Biochemist: What are we starting with?

Structural biologist: The target is a bacterial DUF2383 domain-containing protein, and the binder is an antibody Fv.

Target sequence: MEPLTKDLLAAAERQWEAHGSDSYNLTLQVEAARMEKVVYDMVVRSGKIAAMKRNGQDIPPEHAEDYSISGLFHLLRQELRLMEKGADGTPDALAEVFARFDPQTGRLDRYRRTTIKNRFLRLQVLKYEVGATASND

Starting design: VH: QVQLKESGPGLVAPSQSLSITCTVSGFSLSYYSVNWVRQPPGKGLEWLGMIGKNGYTSYNSALKSRLSISKDNSKSQVFLKMNSLHTDDTARYYCARLLDLEKHYWGQGTTLTVSS VL: DIQMTQSPASLSASVGETVTITCRASGNINGYVAWYQQKQGKSPQLLVYYADSLADGVPSRFSGSGSGTQYSLKINSLQPEDFGSYYCQHLYDTPWTFGGGTKLEIK

Folding the sequences together gives this model.
């Protein structure tokens, strides 16, 4: 992993726009302070989450954050914005953030935020498969 | 490779000031905070303070009036200054990267003796 | 400021025994505890982070546990190389205080 910067994020997003897919299956692990670890399984078709599971149980996609690849780029942009605008000595301003992007597609592979006051976040792609039509899970 | 190395005067008289330099390599001070920790001979670890990636500082409350942490990002150096030294300030002084919960890096430490 | 009370201050045990070291925080630290091993003359080495996660390369005989204000480090099947000092540290909010330490001696 390397420090997440605006330039790194922009380069990865340009690569995703050039070489990514609008249809894929994604398994994402989310770990945050004060919360149990959660695994999301997502079926993304035409750029939208068509089906979603949380820890193996079907949920409506609107009951969770948009954890599609495009949604993850938006989330990381918001993370950087919060760090930039955070007041001195706050968890946002003191955060150390790291990411790894897939070199072929530009998609997020792993993200880690560490800071004070129990504000850590860890995102990890467990599985990414370019999918056919909705016949895939 | 991530490394931190402390250097200081070794021996200082009481009432004088201490200056210790932490020289870092393998990472940028623009993205990482650095901590100072000391250990008196035969005793436990004591956190002294930190400097954040943006220059924000936080100090041990009992020592705050005597401590100053600063850095020079272009030289990859972090500085610890302590005023009004006592013999009780005799210790091994470490710099360390601690905010990343999964990966901690410590310098080897440098010994300071405060004696007449 | 949150203080860490570590016990025992010293401990003597035989190879093959199981030992437990405890830390109590004066306020809730939500699992933001690190455990260190320190050999004499060496820098501290991270054993456990976030209360119960093993650092890379740490033997599985080490384990951390706890929540809220109460935390423990357990060493199963004690080995000769485990002697030394052990420290807890909270990493919740600054100041990042350490426990007083535990000196572990092998009989």
């Amino acid at each position: 992993m390397e420090p997440l910067t605006k330039d790194l994020l922009a380069a990865a997003e340009r690569q995703w726009e050039a070489h990514g897919s609008d249809s894929y299956n994604l398994t994402l692990q989310v770990e945050a302070a004060r919360m149990e670890k959660v695994v999301y399984d997502m079926v993304v078709r035409s750029g939208k989450i068509a089906a979603m599971k949380r820890n193996g149980q079907d949920i409506p996609p609107e009951h969770a954050e948009d954890y599609s690849i495009s949604g993850l780029f938006h989330l990381l942009r918001q993370e950087l914005r919060l760090m930039e605008k955070g007041a001195d000595g706050t968890p946002d301003a003191l955060a150390e953030v790291f990411a790894r992007f897939d070199p072929q597609t530009g998609r997020l592979d792993r993200y880690r935020r560490t800071t004070i006051k129990n504000r850590f976040l860890r995102l990890q792609v467990l599985k990414y498969e370019v999918g056919a039509t909705a016949s895939n899970d | 490779q991530v490394q931190l190395k402390e250097s200081g005067p070794g021996l200082v008289a009481p009432s004088q000031s201490l200056s210790i330099t932490c020289t870092v390599s393998g990472f940028s001070l623009s993205y990482y905070s650095v901590n100072w920790v000391r250990q008196p001979p035969g005793k436990g670890l004591e956190w002294l303070g930190m400097i954040g990636k943006n220059g924000y500082t936080s100090y041990n409350s009992a020592l705050k009036s005597r401590l100053s942490i600063s850095k020079d990002n272009s030289k990859s150096q972090v500085f610890l200054k302590m005023n009004s030294l006592h013999t009780d300030d005799t210790a091994r002084y470490y710099c360390a990267r601690l905010l990343d919960l999964e990966k901690h890096y410590w310098g080897q430490g440098t010994t300071l003796t405060v004696s007449s | 400021d949150i203080q860490m009370t570590q016990s025992p201050a010293s401990l003597s045990a035989s190879v093959g025994e199981t030992v437990t070291i405890t830390c109590r925080a004066s306020g809730n630290i939500n699992g933001y505890v690190a455990w260190y091993q320190q050999k004499q003359g060496k820098s501290p080495q991270l054993l456990v982070y976030y209360a119960d996660s093993l650092a890379d390369g740490v033997p599985s005989r080490f384990s951390g546990s706890g929540s809220g204000t109460q935390y423990s480090l357990k060493i199963n099947s004690l080995q000769p190389e485990d002697f030394g000092s052990y420290y807890c540290q909270h990493l919740y909010d600054t100041p990042w205080t350490f426990g007083g330490g535990t000196k572990l001696e092998i009989k």

HC and LC mark the antibody's heavy and light chains, and residues without either label belong to the target. Numbering is sequential along each chain. All structures and binding effects here come from computation rather than measurement.

Biochemist: How does the starting design sit?

Structural biologist: In CDR-H1, HC Y31 lies against P3 and T5, HC Y32 against P3 and F98, and HC S33 hydrogen-bonds to E96. In CDR-H2, HC K53 bonds to the backbone of A95, while HC Y56 covers D88, G89 and L94. CDR-H3 forms salt bridges from HC D100 to R112 and from HC E102 to R122. The light chain gathers around the target loop carrying K117, N118 and F120.

Biochemist: For the LC W96F candidate, which way is binding predicted to move?

Structural biologist: Upward: predicted binding improves. The tryptophan in CDR-L3 only grazes I116, whereas phenylalanine settles against it, a natural hydrophobic pairing. LC N30 gains a backbone hydrogen bond to N118, and LC Y32 bonds to the backbone of T115, although LC Y32 leaves F120 and LC Y92 loses a bond to R34. The smaller ring may let the light chain seat more comfortably. This becomes the working design.

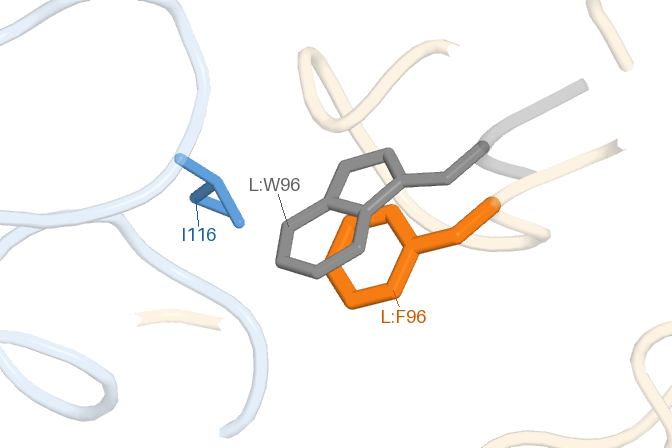
LC W96F beside target I116, with the old side chain in gray, the new one in orange and the target's residues in blue. Here and below, any dashes link polar atoms that lie close in one sampled model; only those that persist from model to model count as bonds in the text.

Biochemist: What affinity change is expected for LC F96A?

Structural biologist: None to speak of. Alanine is too short to keep a steady contact with I116, and HC Y32 comes away from P3. Since the prediction tolerates that, the earlier gain may owe more to removing tryptophan's bulk than to touching I116. The working design keeps phenylalanine.

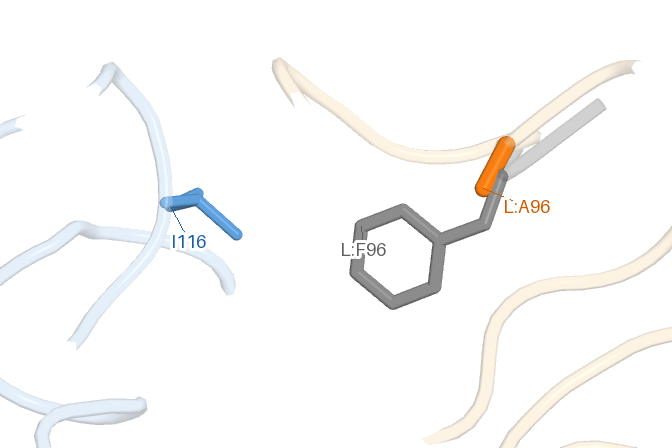
LC F96A beside target I116.

Biochemist: After HC K53N, does predicted binding go down?

Structural biologist: Yes, it goes down. In the working design, this CDR-H2 lysine hydrogen-bonds to the backbone of both A93 and A95, but the shorter asparagine holds only A95. The pose shifts: HC Y56 trades D88 for P91, HC L99 leaves T115, and LC N30 loses its bond to N118, while LC Y32 regains F120. Lysine's reach and charged tip probably suit these backbone carbonyls, so it stays.

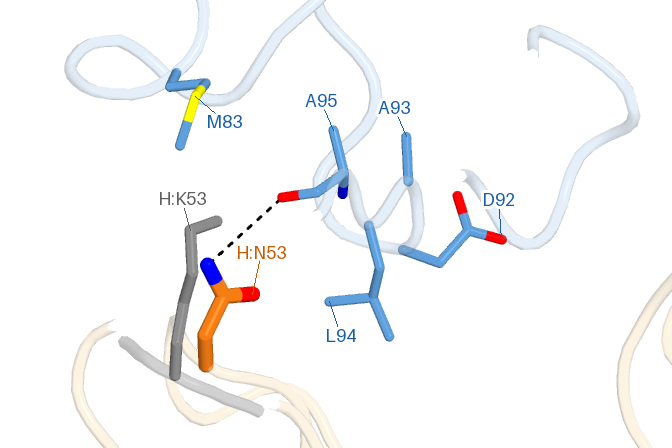
HC K53N with target M83 and the stretch from D92 to A95.

Biochemist: With LC N30Y, does the modelled antibody bind more or less avidly?

Structural biologist: More avidly, it seems. The asparagine in CDR-L1 rests against R34 and N118, with a backbone hydrogen bond to N118. Tyrosine gives up that bond but still leans on N118, and it now hydrogen-bonds to R34. LC Y32 also loses its bond to T115. A longer side chain with a polar end may fit this spot better. The mutation joins LC W96F in the working design.

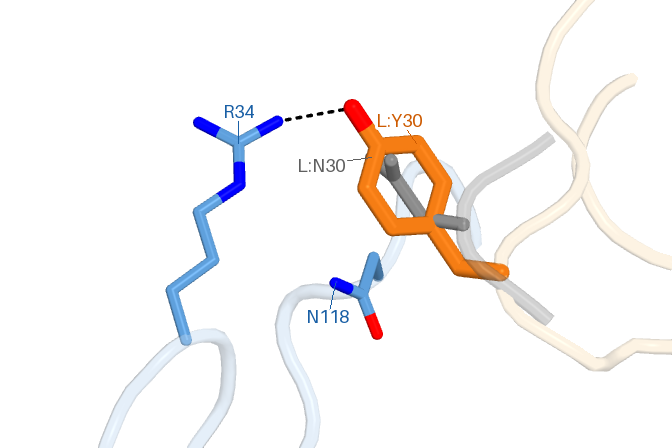
LC N30Y with target R34 and N118.

Biochemist: What happens to predicted affinity when HC Y32W is introduced?

Structural biologist: It falls. Both rings sit against P3 and F98, so the contacts don't explain the loss. Proline and phenylalanine are good partners for an aromatic ring, but the larger indole may be an awkward fit in CDR-H1. Tyrosine remains.

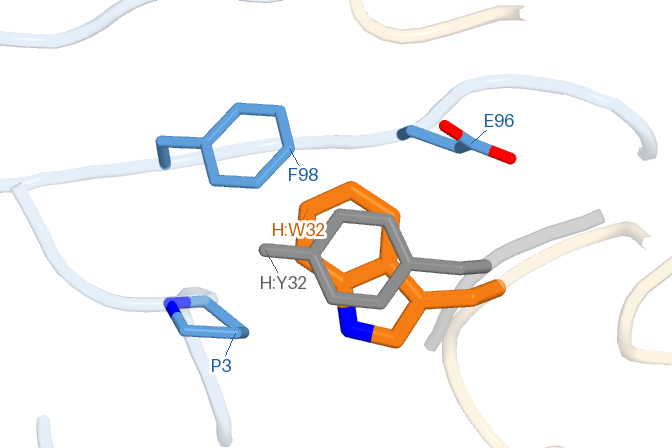
HC Y32W with target P3, E96 and F98.

Biochemist: In which direction does LC Y30Q take computed binding?

Structural biologist: Neither up nor down. Glutamine lacks tyrosine's hydrogen bond to R34, but it touches both R34 and N118 and bonds to N118. Nearby, LC Y32 recovers its bond to the T115 backbone, and LC Y50 gains one to N118. An aromatic ring therefore looks optional here. Tyrosine and glutamine are both polar and longer than asparagine, which may be what counts. The working design keeps tyrosine.

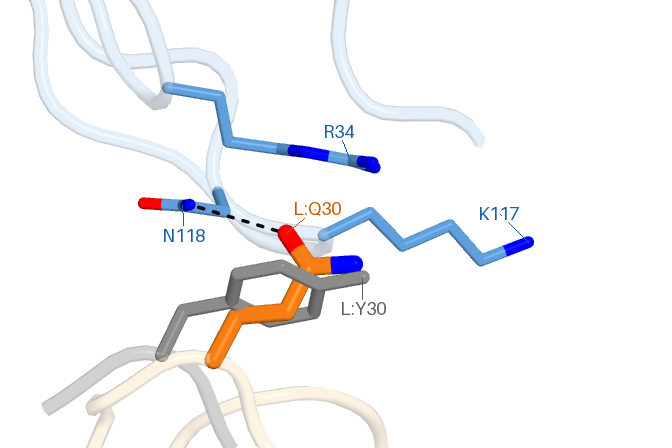
LC Y30Q with target R34, K117 and N118.

Biochemist: And the expected change in affinity for LC D93T?

Structural biologist: A large decrease. Aspartate and threonine both lie against K117 from CDR-L3, so contact alone doesn't account for it. Threonine does remove a negative charge beside a lysine, and it branches close to the backbone. Lost electrostatic attraction is a plausible cause, although the aspartate forms no salt bridge in the working design. The mutation is dropped.

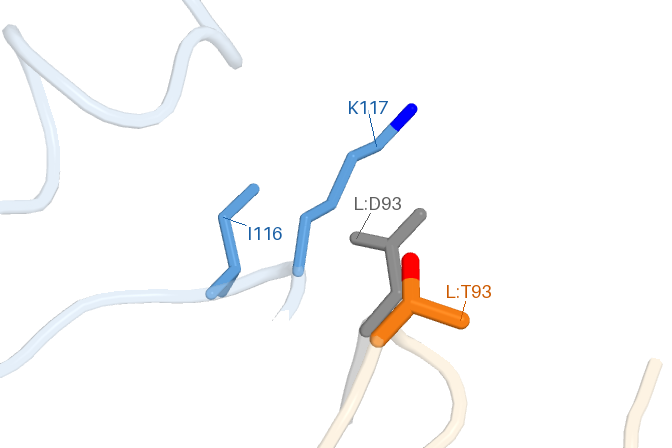
LC D93T with target I116 and K117.

Biochemist: Does LC D93L lower the predicted binding?

Structural biologist: Yes, sharply. Where aspartate rests on K117, the leucine candidate yields no reliable placement on the target, so its contacts can't be interpreted. Leucine is roughly aspartate's shape but uncharged and hydrophobic. Together with the threonine result, that suggests the carboxylate matters beside K117, and aspartate stays.

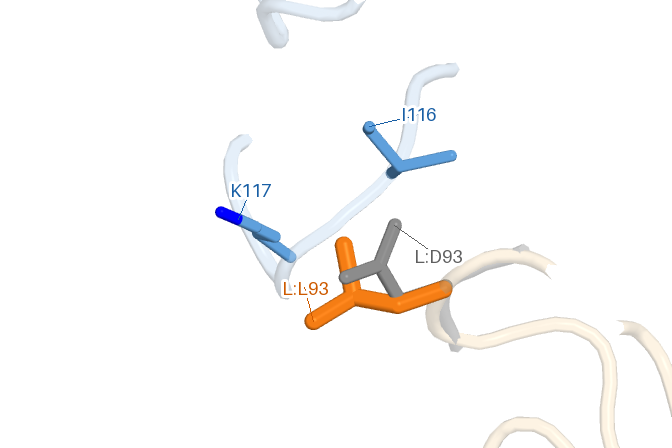
LC D93L near target I116 and K117, with the candidate laid onto the earlier design's pose.

Biochemist: After HC L101S, is the target expected to be bound more or less avidly?

Structural biologist: More avidly, it appears. This CDR-H3 position only brushes T114 with either side chain, so the contacts offer no explanation. It lies between the acidic HC D100 and HC E102, and a small polar residue may suit the loop better than a leucine with little to bury itself against. Serine is carried into the working design.

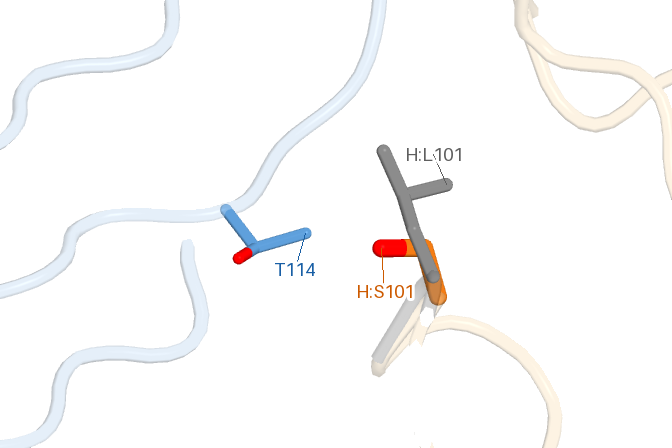
HC L101S beside target T114.

Biochemist: What does LC Y92F do to modelled affinity?

Structural biologist: Affinity falls in the prediction. Like tyrosine, phenylalanine lies along K117 and N118 and keeps the main-chain hydrogen bond between CDR-L3 and K117. Only the hydroxyl is gone. It may help in these polar surroundings, but the unchanged contacts don't show how. Tyrosine is retained.

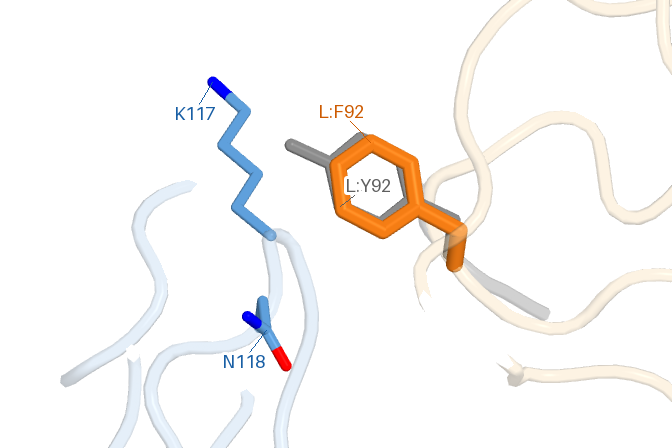
LC Y92F with target K117 and N118.

Biochemist: For LC Y92W, which way does predicted binding go?

Structural biologist: Downward, and by a lot. Tryptophan also keeps the main-chain bond and the contacts with K117 and N118, but other residues rearrange. LC Y30 moves from N118 to R34, HC Y32 leaves P3, and HC Y56 leaves L94. HC L99 picks up T115 and LC D93 gains a salt bridge to K117, evidently without making up the difference. Both replacements lack the hydroxyl, and tryptophan's extra bulk may also disturb the fit. The working design is unchanged.

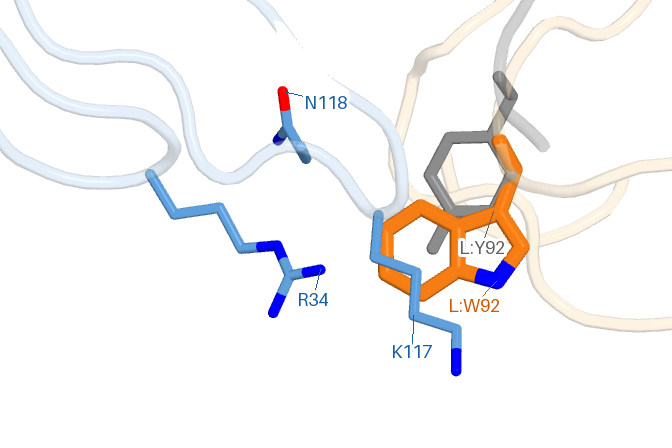
LC Y92W with target R34, K117 and N118.

Biochemist: What is the expected effect of HC D100Y on affinity?

Structural biologist: A steep decrease. The aspartate in CDR-H3 forms a salt bridge with R112, on a target strand, whereas tyrosine hardly reaches that arginine. Trading a compact, complementary charge for a bulky neutral ring is the likely cost. Aspartate stays.

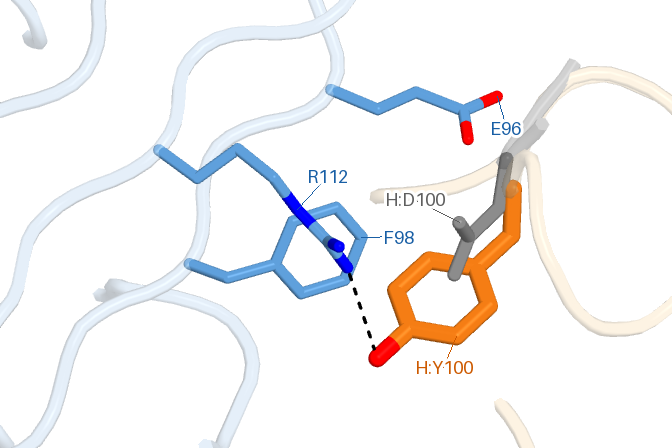
HC D100Y with target E96, F98 and R112.

Biochemist: Does predicted binding drop after HC H104V?

Structural biologist: No, it goes up instead. Neither histidine nor valine makes a lasting contact with the target from this part of CDR-H3. However, HC D100 now rests against F98, and HC E102 against R112. I infer an indirect effect, with valine helping the loop present its acidic residues to the target's strands. The working design takes this mutation.

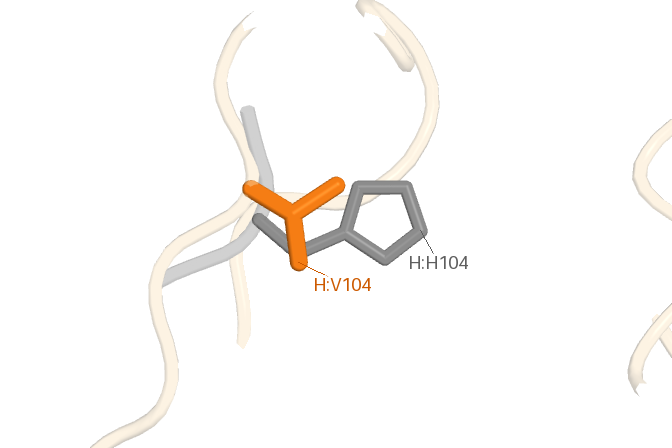
HC H104V, with no target residue close enough to be drawn.

Biochemist: With LC Y50S, is computed binding more or less avid?

Structural biologist: Apparently neither; it looks unchanged. The CDR-L2 tyrosine only skims R112, T114 and R122, and serine has no consistent target contact. The ring seems to contribute little at this edge of the interface. With nothing gained, the working design keeps tyrosine.

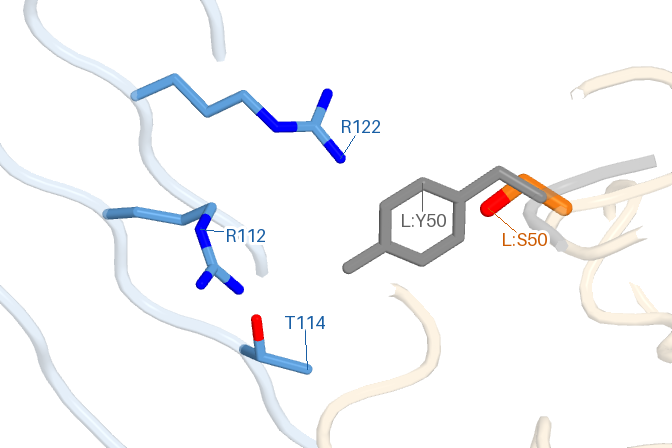
LC Y50S with target R112, T114 and R122.

Biochemist: What happens to predicted affinity with HC Y56K?

Structural biologist: It falls. Tyrosine spreads across D88, G89 and L94. Lysine still touches D88, reaches A93 and hydrogen-bonds to the G86 backbone, but it gives up G89 and L94. HC M50 picks up L94, while HC K53 and HC N54 engage M83. In that rearrangement, HC K53 loses its bonds to A93 and A95, and HC E102 no longer rests against R112. The flat ring probably covers this patch in a way that keeps CDR-H2 aligned, so it stays.

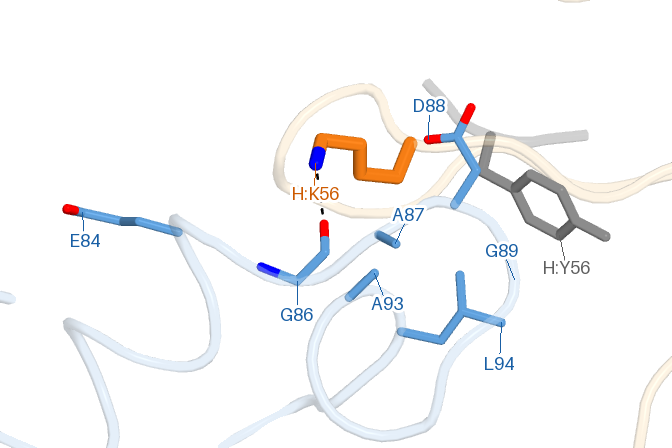
HC Y56K with target E84, the stretch from G86 to G89, A93 and L94.

Biochemist: Which design comes out best overall?

Structural biologist: The one carrying LC W96F + LC N30Y + HC L101S + HC H104V. It is predicted to bind far better than the starting design, and its interface is modelled with confidence.

Final design: VH: QVQLKESGPGLVAPSQSLSITCTVSGFSLSYYSVNWVRQPPGKGLEWLGMIGKNGYTSYNSALKSRLSISKDNSKSQVFLKMNSLHTDDTARYYCARLLDSEKVYWGQGTTLTVSS VL: DIQMTQSPASLSASVGETVTITCRASGNIYGYVAWYQQKQGKSPQLLVYYADSLADGVPSRFSGSGSGTQYSLKINSLQPEDFGSYYCQHLYDTPFTFGGGTKLEIK

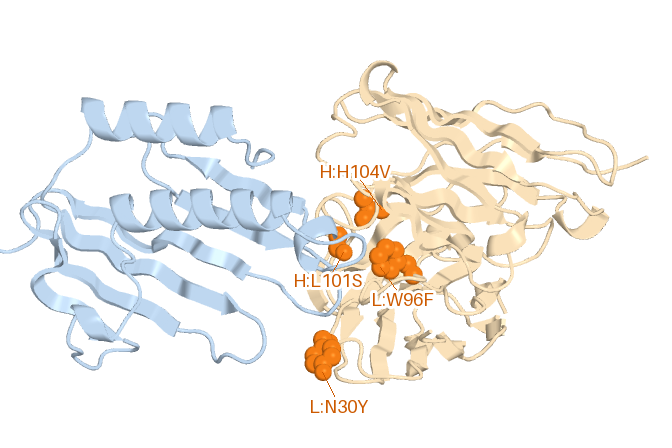
The whole final complex, with the target in pale blue, the binder in pale orange and the side chains that differ from the start as orange spheres.

Biochemist: So what does this target want from a binder?

Structural biologist: The predictions favor acidic side chains facing its basic ones: HC D100, joined by HC E102, at R112, and LC D93 beside K117. They favor tyrosines at LC 92 along K117 and N118, at HC 32 against P3 and F98, and at HC 56 over D88, G89 and L94. Lysine at HC 53 reaches the backbone of A93 and A95, while HC S33 holds E96, though that serine is never varied.

There is more freedom at LC 30, where tyrosine or glutamine serves, at LC 96, where phenylalanine or alanine does, and at LC 50. Within CDR-H3, the predictions prefer serine at HC 101 and valine at HC 104, probably for indirect reasons. They argue against removing the charge at HC 100 or LC 93, shortening HC K53, replacing the ring at HC 56 with lysine, dropping the hydroxyl at LC 92, and putting tryptophan at HC 32, LC 92 or LC 96.